Q: The target is a BclA C-terminal domain-containing protein from Thermoactinomycetaceae.

Target sequence: MSPAVSADVFRSNSKRFLPNQTLTFTTVGNRQGVRVNRNRAGEINALITTRPGTYQIDWIVQSISSSPVVVELNINRGAIAYRYAEDKNDIDQLIGLNFVKLRKGSIIRLINRGQRALTVTAQAPGTIRSLLRIHRL

Starting nanobody, numbered sequentially along the chain: QVQLVESGGGLVQAGGSLRLSCAASGITDSIQAMGWYRQAPGKERELVAGIDRKGRVLYYADSVKGRFTISRDNAKNTVYLQMNSLKPEDTAVYYCAALVLLRGLDTYWGQGTQVTVSS

Predicted complex (target, then binder):
């Protein structure tokens, strides 16, 4: 059995993301065989594969909807992209579920593709507000 | 803490239909999404369809679009996969899965149900 290759990253505070901004995360949960990229502020803005294969990619974003809310799973600067949209005016969850065949060094990001700012938030203090997980099958 | 029980599998002729059911029990408040995966002999497990807790469809595999419909009954914590116009290549073990958010995101799996499509 090959070593596990997986990672999850999450955000436990609120943050506002402008249109076309990459969603960032504050915390690395589990991480085995996956690299994380961080911006200058130290927040996680990408997961990077270290092994080729088929990956399960799951993510959740809790947000105040300002309609429409559009989140894109963006891989390798958009060579592979999946968009998920919801038109809501309350805190709600937007979830992506993907199986994707990836090469080594693939760069995985979530991007706000809506026309308005997306505020990642939740009603309960201290809860996970967004999470991105990958694991190689 | 989350248990998933699939039902509805069986043998069907090509062009026929089956409806799979997946009943969830345990800590169901923490389920964020449910889905159906399938695995044919000698192949990797693939995601077939997914649905969130509000009944919004998250995903259909290209090979099943227009033929399969995922739905849920929130009162029963049950997810369904309506499979129409079945083809021999749909033959697989179908697994129900639940995405559960507690301290992180975990996936729970059912035992699987066999679907066999004869020509």
């Amino acid at each position: 059995m090959s070593p596990a290759v997986s990672a999850d990253v999450f955000r436990s505070n609120s943050k506002r993301f402008l249109p076309n901004q990459t969603l960032t995360f504050t915390t690395v949960g589990n991480r085995q065989g996956v690299r994380v990229n961080r911006n200058r502020a130290g927040e996680i803005n990408a997961l990077i594969t270290t092994r080729p294969g088929t990956y399960q990619i799951d993510w959740i974003v809790q947000s105040i909807s300002s309609s429409p809310v559009v989140v894109e799973l963006n891989i390798n600067r958009g060579a592979i992209a999946y968009r998920y949209a919801e038109d809501k005016n309350d805190i709600d969850q937007l979830i992506g579920l993907n199986f994707v065949k990836l090469r080594k060094g693939s760069i995985i990001r979530l991007i706000n593709r809506g026309q308005r700012a997306l505020t990642v938030t939740a009603q309960a203090p201290g809860t996970i507000r967004s999470l991105l997980r990958i694991h190689r099958l | 803490q989350v248990q998933l029980v699939e039902s509805g599998g069986g043998l069907v002729q090509a062009g026929g239909s089956l409806r799979l059911s997946c009943a969830a029990s345990g800590i169901t408040d923490s389920i964020q999404a449910m889905g159906w995966y399938r695995q044919a002999p000698g192949k990797e497990r693939e995601l077939v369809a997914g649905i969130d807790r509000k009944g919004r469809v998250l995903y259909y595999a290209d090979s099943v679009k227009g033929r399969f419909t995922i739905s849920r009954d929130n009162a029963k914590n049950t997810v369904y996969l309506q499979m129409n116009s079945l083809k021999p290549e749909d033959t697989a073990v179908y697994y129900c899965a639940a995405l559960v958010l507690l301290r992180g995101l975990d996936t729970y799996w059912g035992q699987g149900t066999q679907v066999t499509v004869s020509s």

A: All structures and outcomes here are computed from predicted interfaces rather than measured.

Q: What happens with tyrosine in place of the binder's Gln32, in CDR1, and threonine in place of Leu58, in CDR2?

A: The design is far less likely to bind, by the model. In the parent, Gln32 rests against target Ile60 and hydrogen-bonds to target Gln93, while Leu58 covers target Ile95. The mutant cannot be placed reliably, so its contacts are unknown.

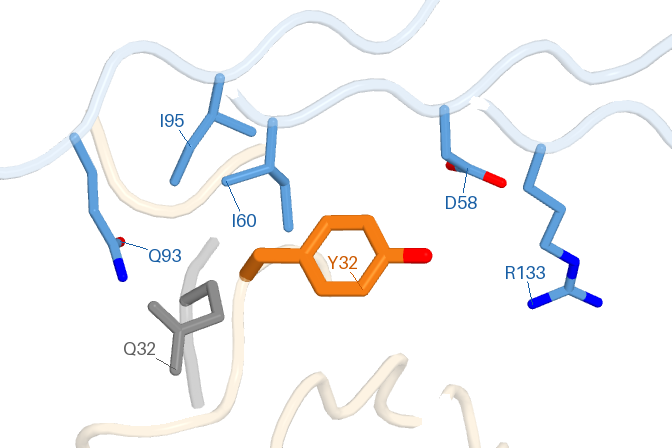
Tyrosine (orange) in place of Gln32 (gray), with target residues in blue, including Ile60, Gln93 and Ile95. Here and below, any dashes link polar atoms that lie close in one sampled model; the discussion ignores those that don't recur across predictions.

Q: And asparagine in place of Gln32, alone?

A: It is a better predicted binder and becomes the parent. The shorter amide keeps the contacts with target Ile60 and Gln93, and binder Leu101 now reaches target Leu131. Removing a methylene may let the surfaces settle closer together.

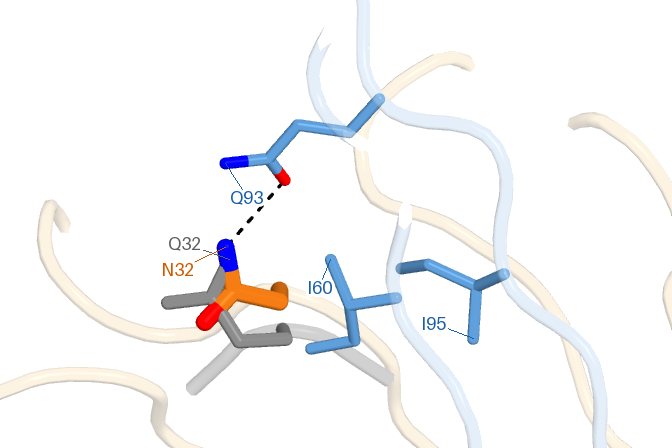
Asparagine in place of Gln32, with target Ile60, Gln93 and Ile95.

Q: How about isoleucine in place of Tyr59, in CDR2, with valine in place of Leu105, in CDR3?

A: The pair underperforms in silico, so the parent stays. Ile59 meets target Leu97 and Phe99, where tyrosine only grazed Leu97. Val105 keeps target Leu131 but loses leucine's packing and backbone hydrogen bond with target Arg133. CDR1 also loses target Ile60 and Ile95. These losses seem to outweigh the gains, including a backbone hydrogen bond between binder Leu102 and target Ile128.

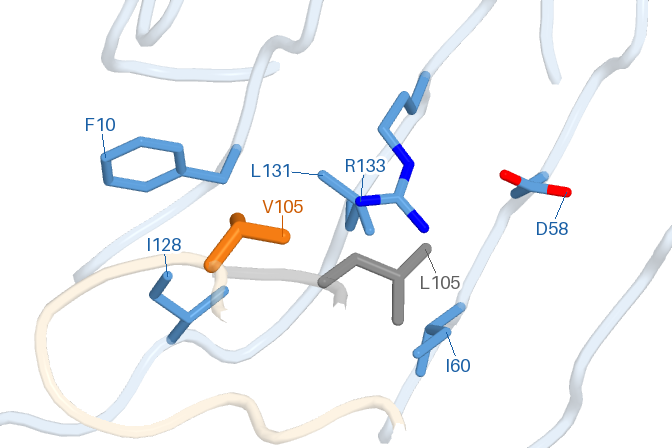
Valine in place of Leu105, with target Leu131 and Arg133.

Q: What about serine in place of Arg53 and glutamate in place of Tyr59, both in CDR2?

A: The calculation favors this design, and both mutations carry forward. Arg53 only brushed target Gln93, and serine makes no lasting contact. Glu59 trades a marginal touch on target Leu97 for a salt bridge with target Arg83, while framework Glu44 gains a hydrogen bond to target Thr54. The charge pairing plausibly helps, though neither mutation is tested alone.

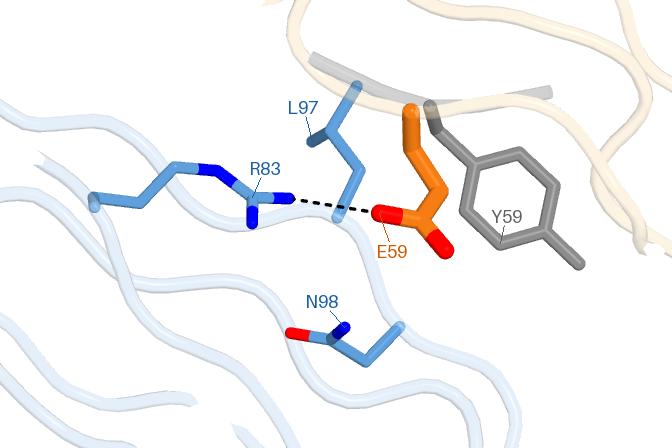
Glutamate in place of Tyr59, with target Arg83 and Leu97.

Q: In CDR3, what comes of valine in place of Leu99 and tyrosine in place of Gly104?

A: The result is far inferior by the score. The parent's Leu99 lies against target Asp58 and Leu97, and Gly104 skims target Ile128 and Leu131. No dependable arrangement emerges for the mutant, so lost reach or crowding by the ring can only be guesses.

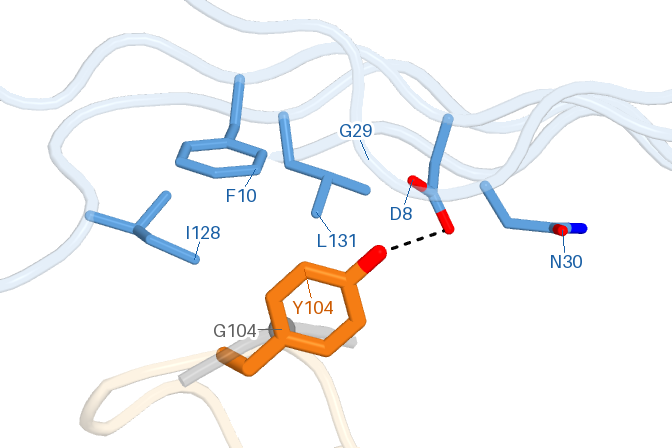
Tyrosine in place of Gly104, with target Phe10, Ile128 and Leu131.

Q: And isoleucine in place of Thr28, in CDR1?

A: That makes a poorer predicted binder. Neither side chain engages the target consistently, so the contacts do not explain the result.

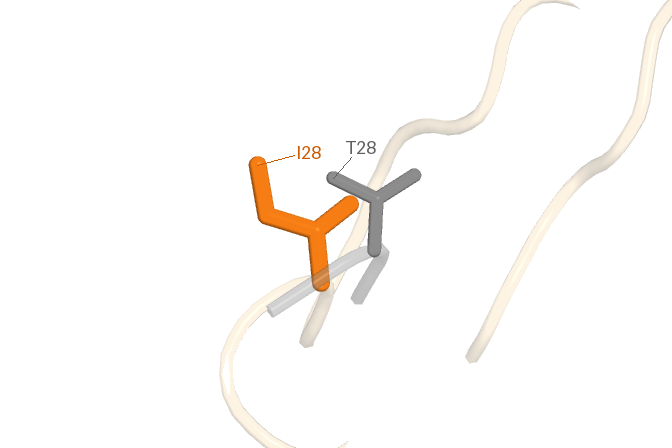
Isoleucine in place of Thr28, with no target residue near enough to draw.

Q: What does tyrosine in place of Ser30 do, together with glutamine in place of Asn32?

A: This CDR1 pair is strongly disfavored by the calculation. Position 30 has no stable partner before or after, and Gln32 keeps target Ile60 and the hydrogen bond to target Gln93, though it packs less against Gln93. Some contacts even appear elsewhere. Undoing the earlier asparagine gain probably contributes, but the size of the drop is unexplained.

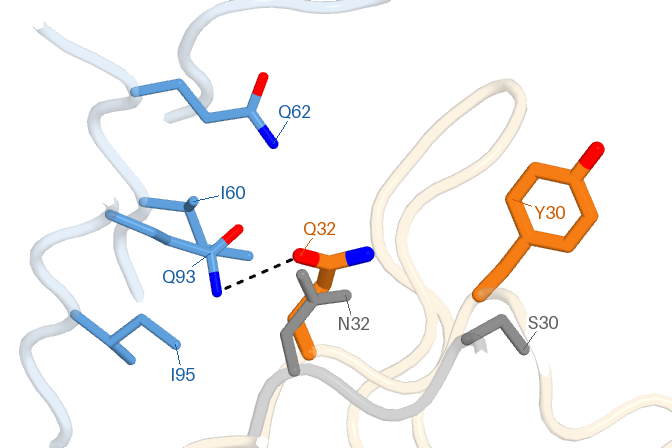
Glutamine in place of Asn32 and tyrosine in place of Ser30, with target Ile60 and Gln93.

Q: How does a round with tryptophan in place of Leu58 and phenylalanine in place of CDR3's Leu102 go?

A: It underperforms the parent by a wide margin in silico. Leu58 nestles against target Ile95 and Leu97, with a backbone hydrogen bond to target Arg83. Tryptophan meets target Tyr82 instead, and Phe102 loses leucine's faint touch on target Ile128. The nanobody shifts, gaining some framework contacts, losing others and parting Asn32 from target Ile60. The indole may be too large for leucine's place.

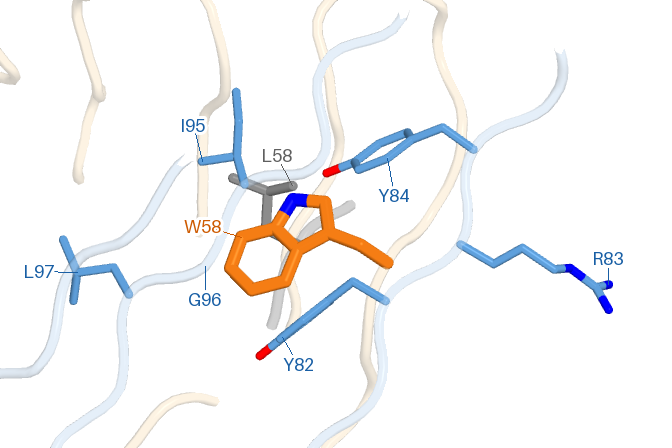
Tryptophan in place of Leu58, with target Tyr82, Arg83, Ile95 and Leu97.

Q: What about glycine in place of Leu102 and threonine in place of Asp106, both in CDR3?

A: This design is more likely to bind, by the model, and becomes the parent. Before and after, position 102 only grazes target Ile128, and position 106 target Arg133, so the contacts offer no explanation. A change in the loop's preferred shape is one possibility.

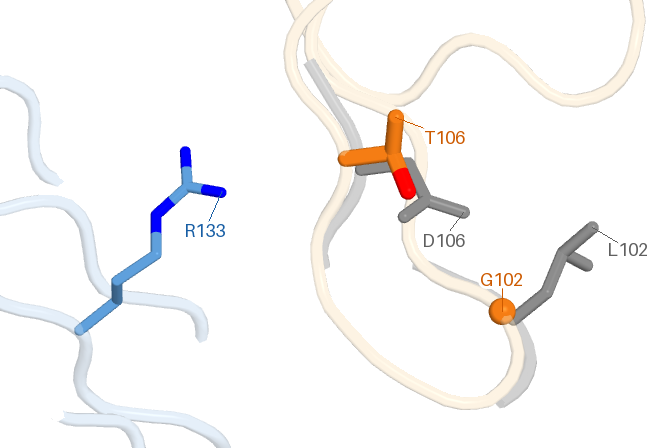
Glycine in place of Leu102 and threonine in place of Asp106, with target Arg133.

Q: And lysine in place of Arg56, in CDR2, with leucine in place of Thr107, in CDR3?

A: They give a much poorer predicted binder. Arg56 forms a salt bridge with target Asp92 and a hydrogen bond to the backbone of target Gln93. Lysine, despite its equal charge, bonds to the backbone of target Tyr84 instead. Leu107 lacks threonine's hydroxyl and loses the hydrogen bond to target Arg133, as does the backbone of binder Leu105. Either disruption could be responsible.

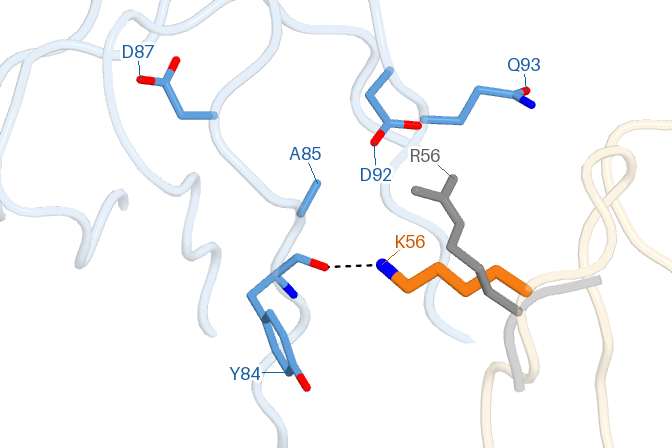
Lysine in place of Arg56, with target Tyr84, Asp92 and Gln93.

Q: What follows from phenylalanine in place of Leu101 and serine in place of Arg103, in CDR3?

A: The calculation disfavors them. The ring keeps leucine's contacts with target Ile60, Ile128 and Leu131 and adds target Gln62, Arg129 and Ser130, while position 103 stays marginal. However, binder Glu44 loses its hydrogen bond to target Thr54, and binder Leu99 leaves target Asp58. Extra bulk in one spot may disturb the fit elsewhere.

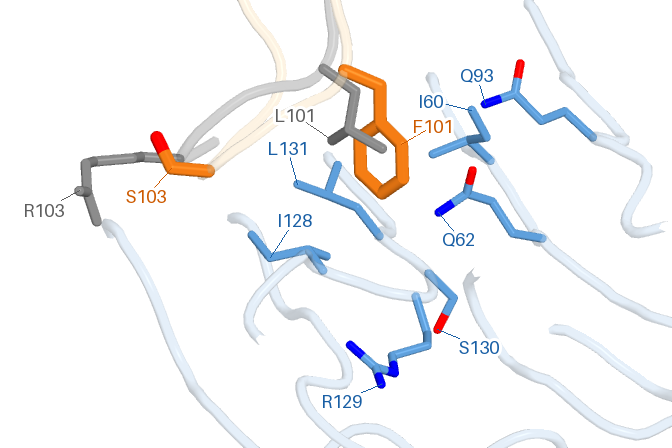
Phenylalanine in place of Leu101 and serine in place of Arg103, with target Ile60, Ile128 and Leu131.

Q: How does isoleucine in place of Leu99 fare?

A: By the score, it is inferior to the parent. Isoleucine keeps target Leu97 but no longer reaches target Asp58. Since the side chains are isomers, the likely cause is shape, with isoleucine branching closer to the backbone.

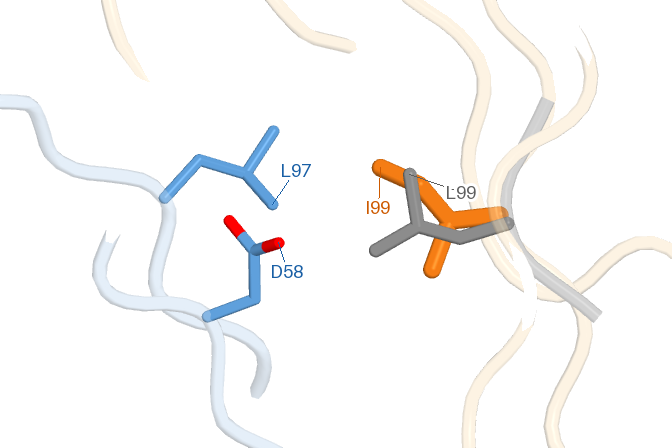
Isoleucine in place of Leu99, with target Asp58 and Leu97.

Q: What about threonine in place of Ala33, in CDR1, and glutamine in place of Leu105?

A: Binding becomes far less likely, by the model. In the parent, Ala33 sits against target Ile95, and Leu105 against target Leu131 and Arg133. Polar groups may suit these largely nonpolar contacts poorly, but the mutant's placement is too uncertain to show it.

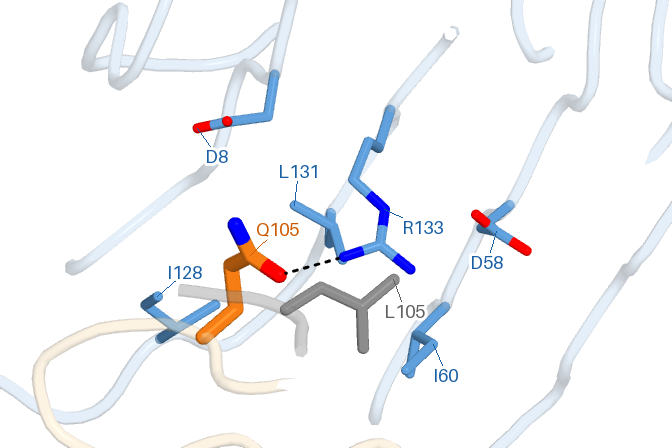
Glutamine in place of Leu105, with target Leu131 and Arg133.

Q: And glutamine in place of Gly50, in CDR2?

A: It is about level by the score, and the parent is kept. Glycine hardly reached target Leu97, whereas glutamine hydrogen-bonds to target Arg83, and framework Tyr37 gains contact with that same Leu97. Meanwhile, binder Leu47 loses target Leu97 and Phe99, and binder Arg56 its bond to target Gln93. Gains and losses appear to cancel.

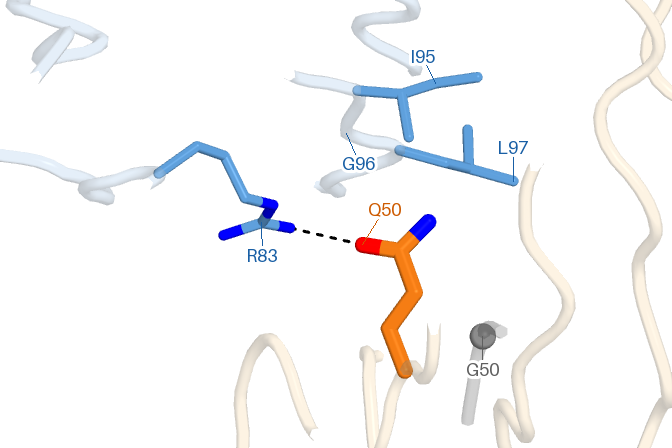
Glutamine in place of Gly50, with target Arg83, Ile95 and Leu97.

Q: What does tyrosine in place of Asn32 do on its own?

A: It underperforms heavily in silico. The ring lies against target Ile60 and Gln93, but asparagine's hydrogen bond to Gln93 disappears, and binder Leu101 loses target Leu131. This suggests that the small amide both supplies a polar partner and leaves CDR3 room to settle.

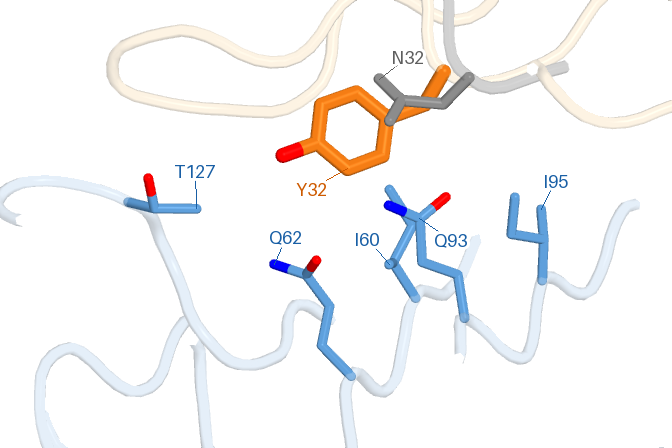
Tyrosine in place of Asn32, with target Ile60, Gln93 and Ile95.

Q: How about a round with phenylalanine in place of Asn32 and aspartate in place of Thr107?

A: It yields a poorer predicted binder. Phe32 contacts target Ile60, Gln93 and Ile95 without the hydrogen bond, and binder Leu101 again loses target Leu131. Asp107 turns threonine's hydrogen bond with target Arg133 into a salt bridge. That may soften the ring's cost, but its separate effect is unknown.

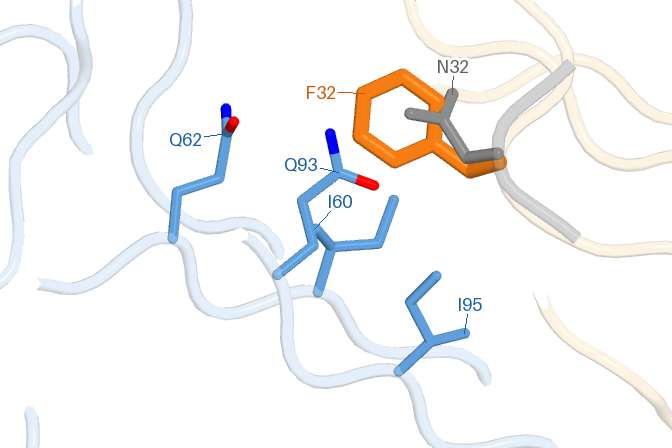
Phenylalanine in place of Asn32, with target Ile60, Gln93 and Ile95.

Q: What happens with methionine in place of Leu58 and valine in place of Thr107?

A: The calculation strongly disfavors the pair. Methionine retains only glancing contact with target Arg83 and Ile95 and gives up target Leu97. Valine resembles threonine in shape but has no hydroxyl to bond with target Arg133. Binder Leu99 and Leu101 also lose some packing, so even conservative mutations seem able to loosen this interface.

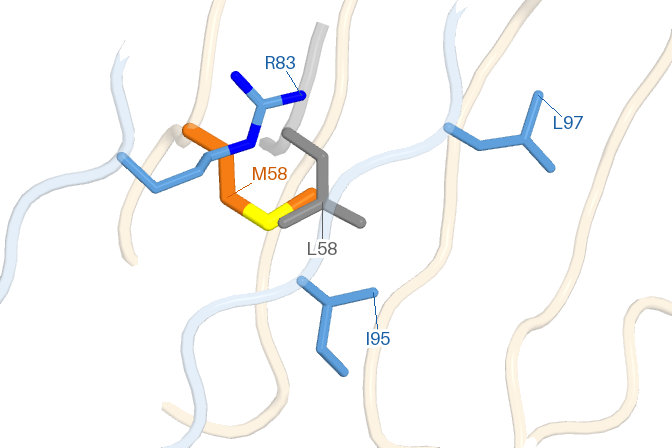
Methionine in place of Leu58, with target Arg83, Ile95 and Leu97.

Q: And proline in place of Gly104, with arginine in place of Thr107?

A: This design is far inferior by the score. Pro104 loses glycine's light touch on target Ile128 and Leu131. Arg107 abandons target Arg133 for contact with target Gln56 and a salt bridge with target Asp58. Binder Arg103 gains target Phe10 and Ile128, but binder Leu101 loses that Ile128 and binder Leu47 loses target Phe99. A rigid proline or a long cation may rearrange the loop at the expense of established packing.

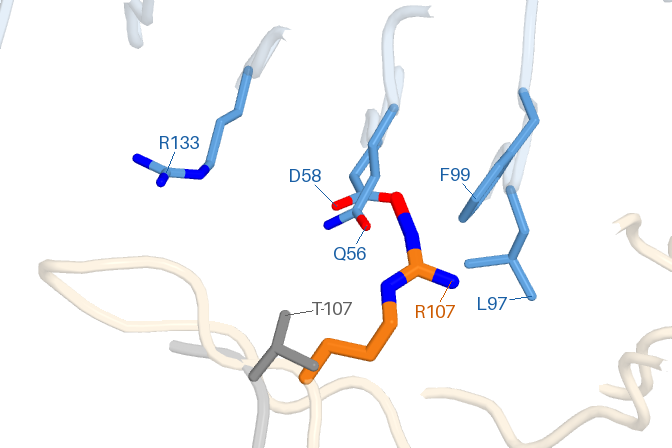
Arginine in place of Thr107, with target Gln56, Asp58 and Arg133.

Q: Which design comes out best overall?

A: The parent from the ninth round, a far better predicted binder than the start, with a confidently modelled interface. It carries asparagine in place of Gln32, serine in place of Arg53, glutamate in place of Tyr59, glycine in place of Leu102 and threonine in place of Asp106.

Its sequence: QVQLVESGGGLVQAGGSLRLSCAASGITDSINAMGWYRQAPGKERELVAGIDSKGRVLEYADSVKGRFTISRDNAKNTVYLQMNSLKPEDTAVYYCAALVLGRGLTTYWGQGTQVTVSS

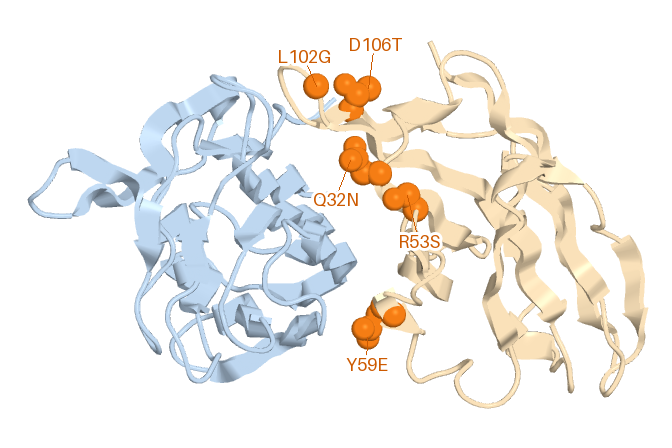
The final complex, with the target pale blue, the binder pale orange and side chains that differ from the start as orange spheres.

Q: What does this target want from a binder?

A: The predictions favor closely fitted nonpolar side chains over the target's strands. Binder Ala33, Tyr37, Leu47, Leu58 and Leu99 cover target Ile95, Leu97 and Phe99, while binder Leu101 and Leu105 cover target Ile60, Ile128 and Leu131.

Around this core, they favor matched polar partners. The clearest case is a short amide at binder position 32 for target Gln93. The best design also pairs its Lys54 and Arg56 with target Asp92, its Glu59 with target Arg83 and its Glu44 with target Thr54. Its Thr107 and Leu105 backbone hold target Arg133.

They argue against rings at binder position 32, isoleucine at 28, replacing the leucines at 58, 99, 101 and 105, and nonpolar or positive side chains at 107, though much of this evidence comes from paired mutations. New contacts tend not to pay off in the calculation when they displace established ones.